Mutations in a nanobody modelled against a DUF1905 domain-containing protein

The target is a DUF1905 domain-containing protein, possibly a single domain of it, with this sequence: MENKEAEIKRNVFEFQAVIEAVPDKGGAYVRYPGDIRKELGKGRVKVEVTFDGEPYLGSIVNMGVKNEDGSVCYIIGIRKDIRSKIGKQPGDMVFVKVKEFIK

The starting nanobody, numbered sequentially rather than by an antibody scheme, is: QVQLQESGGGLVQAGGSLRLSCAASGSFFEIIETGWYRQAPGKQRELLASIYPGNFTLYADSVKDRFTISRDNAKNTVYLQINSLKPEDTAVYYCNSWIRLRSGNYDDYWGQGTQVTVSS

All structures and effects on binding described here come from a prediction model, not from laboratory tests.

The first mutant, I32K, has a strongly unfavorable predicted effect on binding. In CDR1 of the starting design, I32 lies at the edge of contact with target L57. With lysine there, the model cannot place the nanobody reliably. A charge may be poorly tolerated beside that leucine, although so marginal a contact hardly explains the size of the loss. The starting design remains the incumbent.

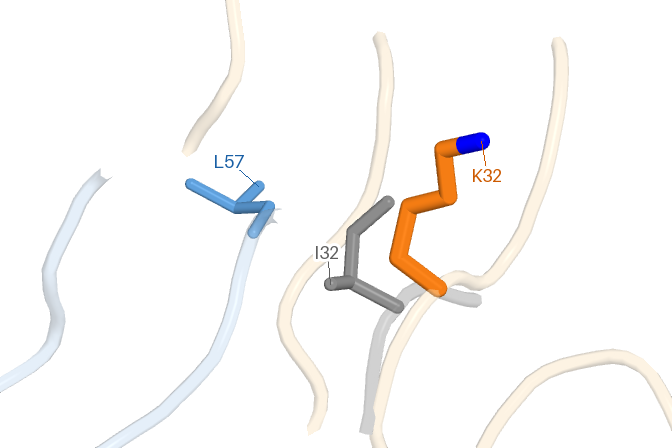
I32K beside target L57, with the old side chain in gray, the new one in orange and target residues in blue. Each close-up shows one of several predicted models, with close polar atoms joined by dashes; only those that persist from model to model count as bonds in the text.

For Y59K/W98Y, the model expects binding to fall sharply. Y59 in CDR2 rests against target K25, while W98 in CDR3 covers target K46, L57, G58 and F101. The mutant has no dependable binding geometry. Lysine would bring a positive charge toward K25, and tyrosine offers a smaller ring to the patch under W98, so either mutation could be responsible.

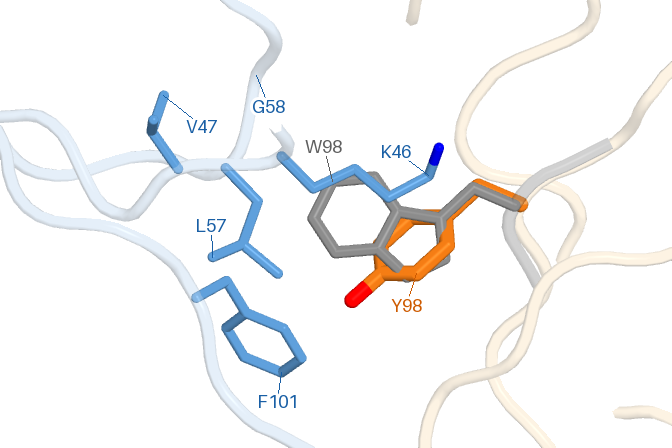
W98Y, overlaid on the earlier pose, with target K46, V47, L57, G58 and F101.

Predicted binding strength for I32L/Y59R is far lower than for the incumbent. The light contact of I32 with target L57 and the contact of Y59 with target K25 give way to an unresolved arrangement. Leucine preserves hydrophobicity but changes the branching, and arginine again puts a cation near K25. Repulsion would fit both mutants at position 59, but neither isolates it.

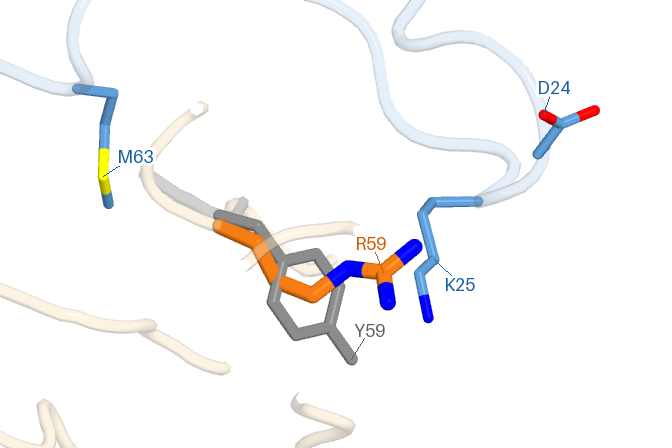
Y59R, overlaid on the earlier pose, near target D24, K25 and M63.

Against the incumbent, F56G likely loses on binding by a wide margin. The CDR2 residue F56 lies across target G27, A28, G77, I78 and R79, a surface where small residues leave room for a hydrophobic side chain. Glycine removes that side chain and makes the loop more flexible. The model no longer settles on a complex, which suggests that this site needs to be filled.

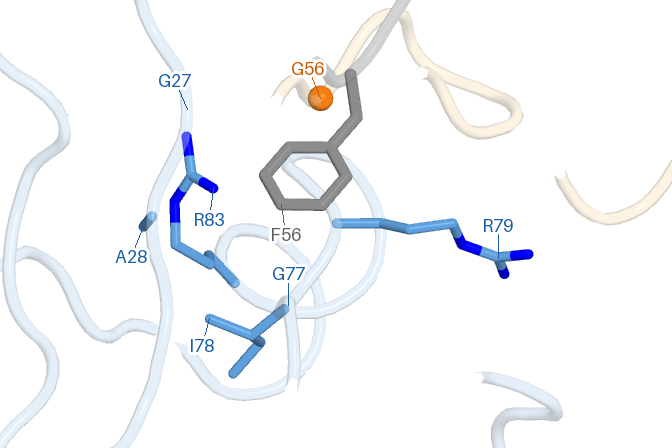
F56G with target G27, A28, G77, I78, R79 and R83.

With F56W/D108G, the modelled hold of the binder on the target loosens greatly. Tryptophan may be too bulky for the site that F56 occupies around target G77, I78 and R79. Glycine in CDR3 meanwhile removes the carboxylate through which D108 forms a salt bridge with target K46. The resulting placement is uncertain, and the two effects cannot be separated.

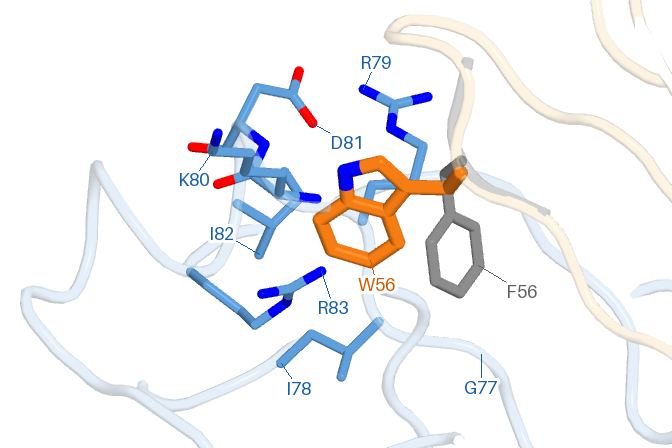
F56W, overlaid on the earlier pose, beside target residues G77 to R83.

In silico, the affinity of F56Q/W98E declines relative to the incumbent. Both aromatic residues become polar, F56 at the target surface around I78 and W98 over target L57 and F101. Although glutamate could in principle pair with target K46, no credible complex emerges to show it. The loss of nonpolar surface at one or both sites is a plausible cause.

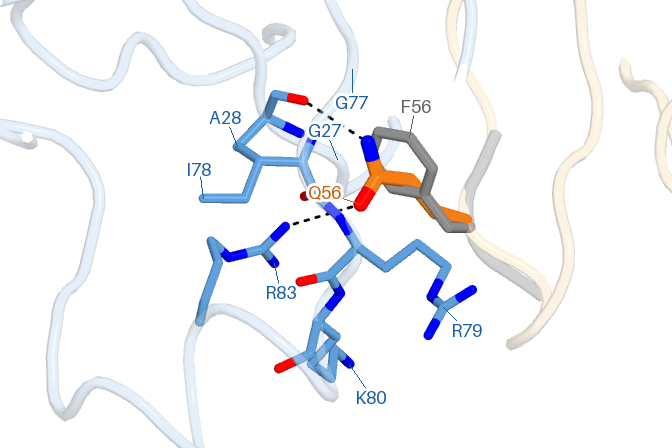
F56Q with target G27, A28, G77, I78, R79, K80 and R83.

The computed effect of E33K on binding is strongly unfavorable. E33 in CDR1 forms a salt bridge with target R44 and a hydrogen bond with target S59. Lysine reverses the charge facing the arginine and cannot accept a hydrogen bond as the carboxylate does. The model fails to dock this single mutant convincingly, pointing to E33 as an important polar anchor.

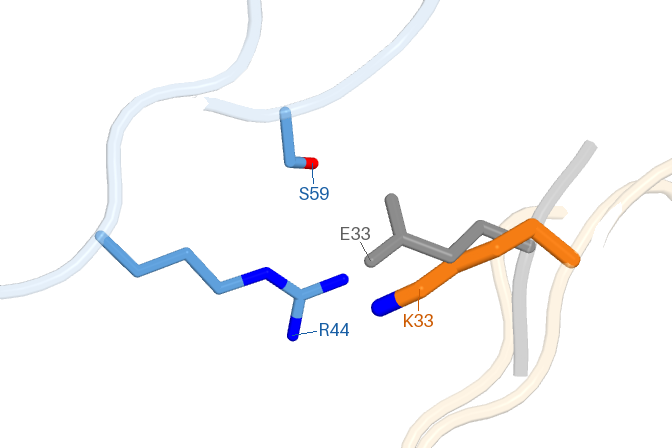
E33K, overlaid on the earlier pose, with target R44 and S59.

For P53Y, the model expects binding to fall. P53 in CDR2 only grazes target R79, and the tyrosine mutant cannot be positioned with any certainty. So little contact is at stake that the explanation may lie elsewhere: proline restricts the loop backbone, and a large ring may not fit in its place.

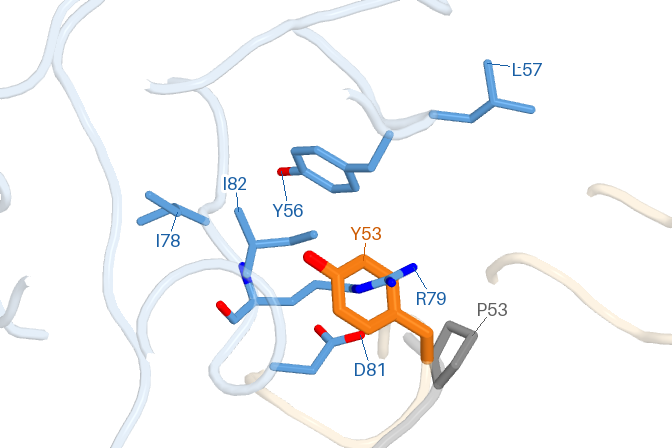
P53Y, overlaid on the earlier pose, with target Y56, L57, I78, R79, D81 and I82.

Modelled binding strength for D108H seems far lower than for the incumbent. Histidine is mostly uncharged at neutral pH and cannot reproduce the salt bridge from D108 to target K46. The geometry of the complex again becomes unreliable. Because this mutation stands alone, it supports a need for the acidic side chain more directly than F56W/D108G does.

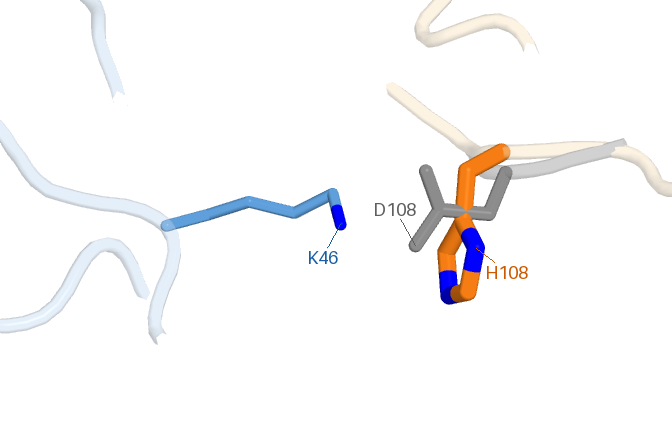
D108H, overlaid on the earlier pose, beside target K46.

Against the incumbent, N96L is predicted to win on binding by a wide margin. N96, at the base of CDR3, hydrogen-bonds to target R44, whereas leucine lies against the same residue. Arginine offers nonpolar surface as well as charge, and covering it may be worth more than the hydrogen bond.

Elsewhere, binder I32 closes onto target L57. The gain comes despite the loss of two more hydrogen bonds, from binder Y37 to target R44 and between the backbones of binder D61 and target M63. Binder D65 also approaches the like-charged target D24. N96L is carried forward as the new incumbent.

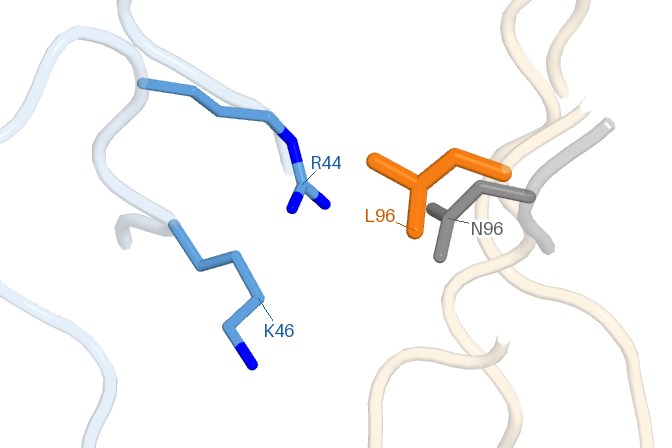
N96L with target R44 and K46.

With S50F, the predicted hold on the target loosens. S50, at the start of CDR2, is only just within reach of target M63. Phenylalanine contacts target V61 instead, and binder Y52 gains contact with target R79. These added contacts do not explain the decline, though a rigid ring may be awkward to accommodate here. The mutation is not retained.

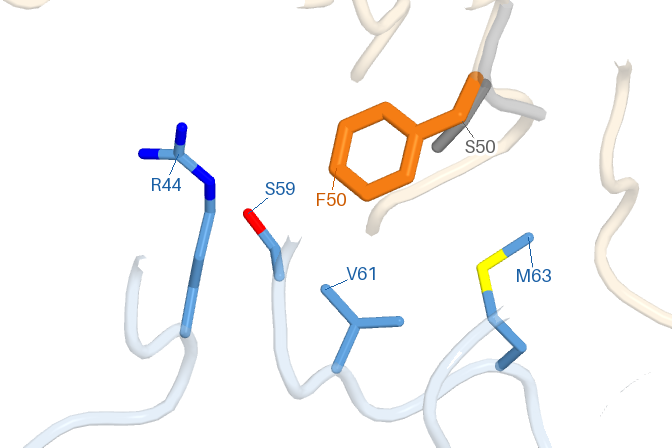
S50F with target R44, S59, V61 and M63.

In silico, the affinity of G54K improves over the incumbent. G54 in CDR2 has no persistent partner, while lysine extends to target D81, rests against it and forms a salt bridge. Charge complementarity at a previously unused position is the likely benefit. The backbone hydrogen bond between binder D61 and target M63 also returns, and binder D65 no longer crowds target D24, although binder L58 loses contact with M63. The incumbent becomes G54K/N96L.

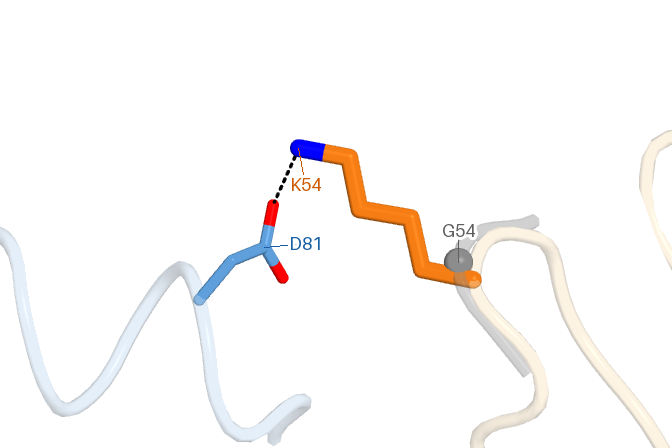
G54K beside target D81.

The predicted effect of Y52F/L96F on binding is unfavorable. Y52 in CDR2 lightly touches target Y56, L57, G58, S59 and R79, and phenylalanine keeps all of these except S59. F96 lies against target R44, as leucine does. The missing hydroxyl or the greater bulk beside R44 could account for the decline, but the contacts change too little to decide. Neither mutation is kept.

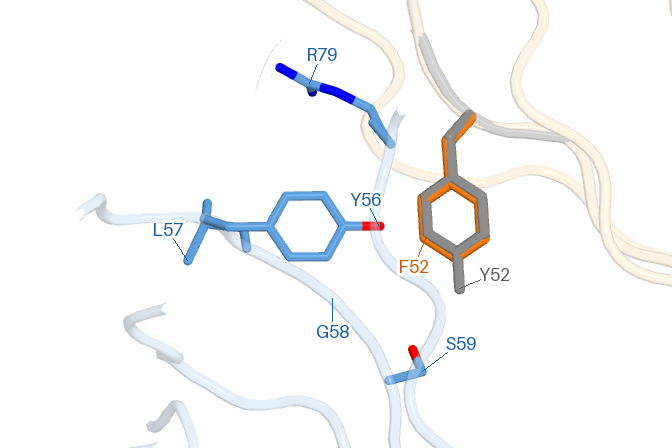
Y52F with target Y56, L57, G58, S59 and R79.

For P53A/F56D, the model expects binding to fall steeply. Alanine loses the faint contact of P53 with target R79. Aspartate leaves the site that F56 fills at target G77, I78 and R79, and forms a salt bridge with target K66 as the nanobody shifts position. The backbones of framework residues K64 and F67 lose their hydrogen bonds to target K25. The new ion pair apparently cannot compensate for the disrupted interface.

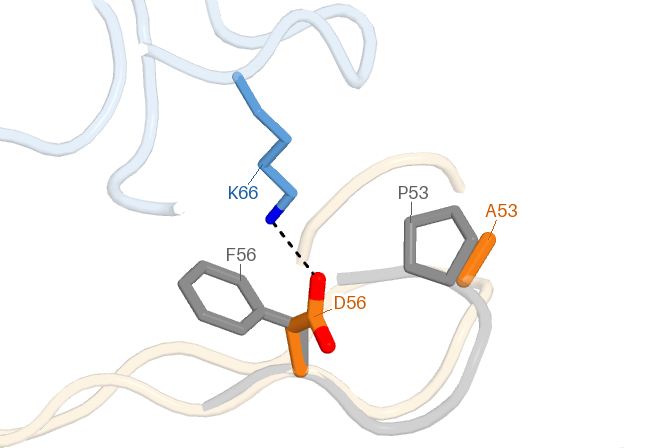
F56D and P53A with target K66, the old binder overlaid on the new pose.

Computed binding strength for S50M/F56L is higher than for the incumbent. Methionine reaches both target V61 and M63, where serine scarcely meets M63, and its flexible chain may fit this hydrophobic patch better than the phenylalanine ring does. Leucine retains the contacts of F56 with target G77, I78 and R79, so an aromatic ring seems unnecessary there.

Binder Y52 also settles against target G58 and R79 and hydrogen-bonds to the backbone of target S59. The gain cannot be assigned to either mutation alone. Both are carried forward, making S50M/G54K/F56L/N96L the incumbent.

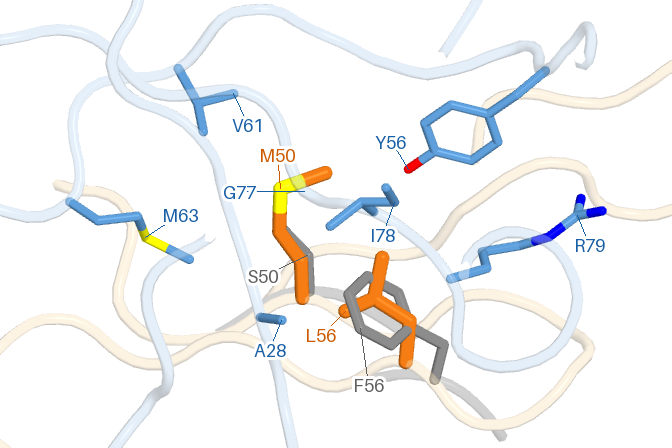
F56L and S50M with target A28, Y56, V61, M63, G77, I78 and R79.

Against the incumbent, D107Y likely ties on binding. D107 in CDR3 forms a salt bridge with K103, the last residue of the target sequence, and tyrosine finds no lasting partner in its place. An ion pair with a terminal, probably mobile lysine may contribute little, unlike the one made by neighboring D108. The incumbent keeps D107.

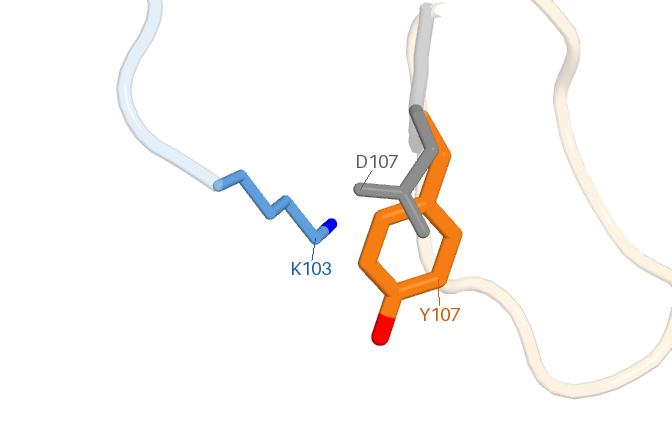
D107Y beside target K103.

With Y106F, the modelled hold on the target is essentially unchanged. Y106 in CDR3 sits against target L57 and F101. Phenylalanine preserves both contacts and adds target K103, while binder N55 loses contact with target K80. The ring appears sufficient for this hydrophobic patch, with little role for the hydroxyl. The incumbent is again unchanged.

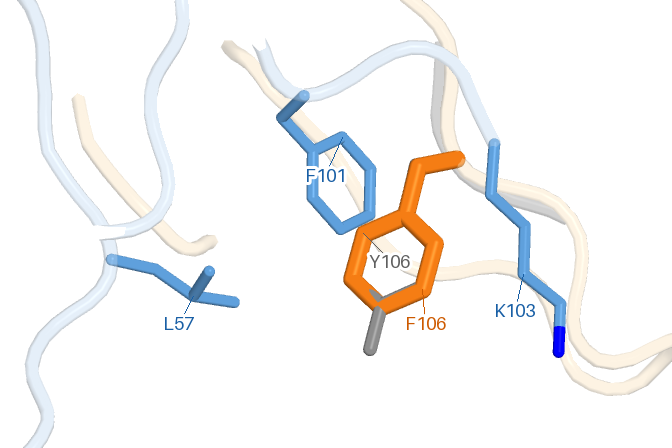
Y106F with target L57, F101 and K103.

In silico, the affinity of P53V/L56V declines sharply relative to the incumbent. V53 makes fuller contact with target R79 than proline does, but V56 keeps only R79 and no longer reaches target G77 or I78. Binder Y52 loses its contact with target G58 and its hydrogen bond to S59, and binder K54 parts from R79. Binder L58 gains contact with target A28. Valine may be too short at position 56, or the loop may depend on its proline. Neither mutation is retained.

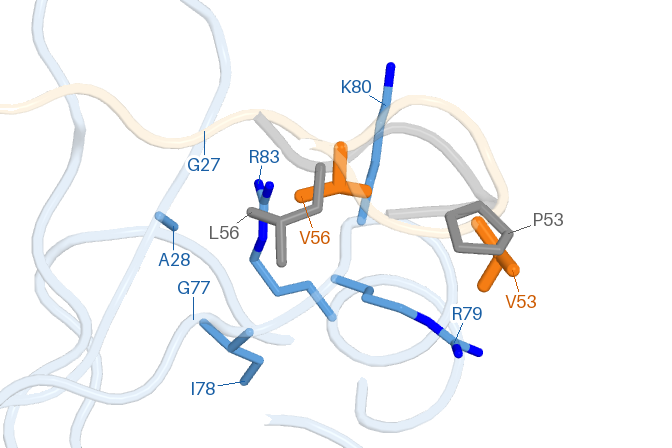
L56V and P53V with target G27, A28, G77, I78, R79, K80 and R83.

The best design overall is S50M/G54K/F56L/N96L, which has a confidently modelled interface and is predicted to bind far better than the starting nanobody. Its sequence is: QVQLQESGGGLVQAGGSLRLSCAASGSFFEIIETGWYRQAPGKQRELLAMIYPKNLTLYADSVKDRFTISRDNAKNTVYLQINSLKPEDTAVYYCLSWIRLRSGNYDDYWGQGTQVTVSS

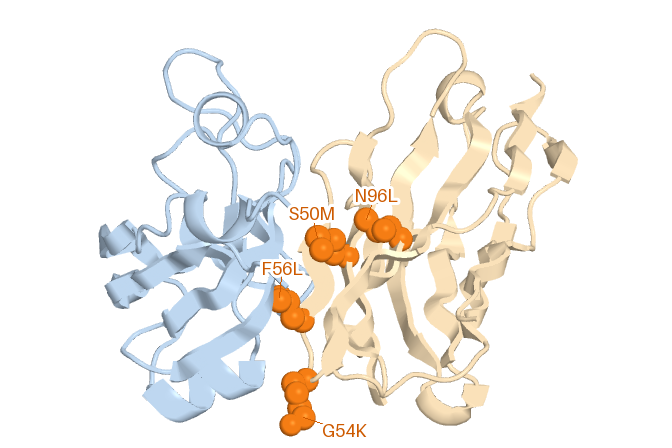
The final complex, with the target in pale blue, the binder in pale orange and the side chains that differ from the start as orange spheres.

For this target, the predictions favor a binder that combines well-placed charges with hydrophobic side chains of suitable size. Acidic residues are preferred at binder positions 33 and 108, facing target R44 and K46, with leucine at 96 against R44. Lysine is favored at 54 near target D81, although the final model shows contact there without a persistent salt bridge. Methionine at 50 suits target V61 and M63, and leucine or phenylalanine at 56 suits target G77, I78 and R79. Binder W98 and either tyrosine or phenylalanine at 106 cover target L57 and F101, while the charge at 107 appears dispensable.

The predictions argue against lysine at binder positions 32 and 33, loss of the acid at 108, phenylalanine at 50 and glycine at 56. Every mutant that replaces P53 also fares worse. Evidence from paired mutations, which is less certain, supports keeping Y52, Y59 and W98, and avoiding polar, short or very bulky side chains at 56 and basic ones at 59 opposite target K25.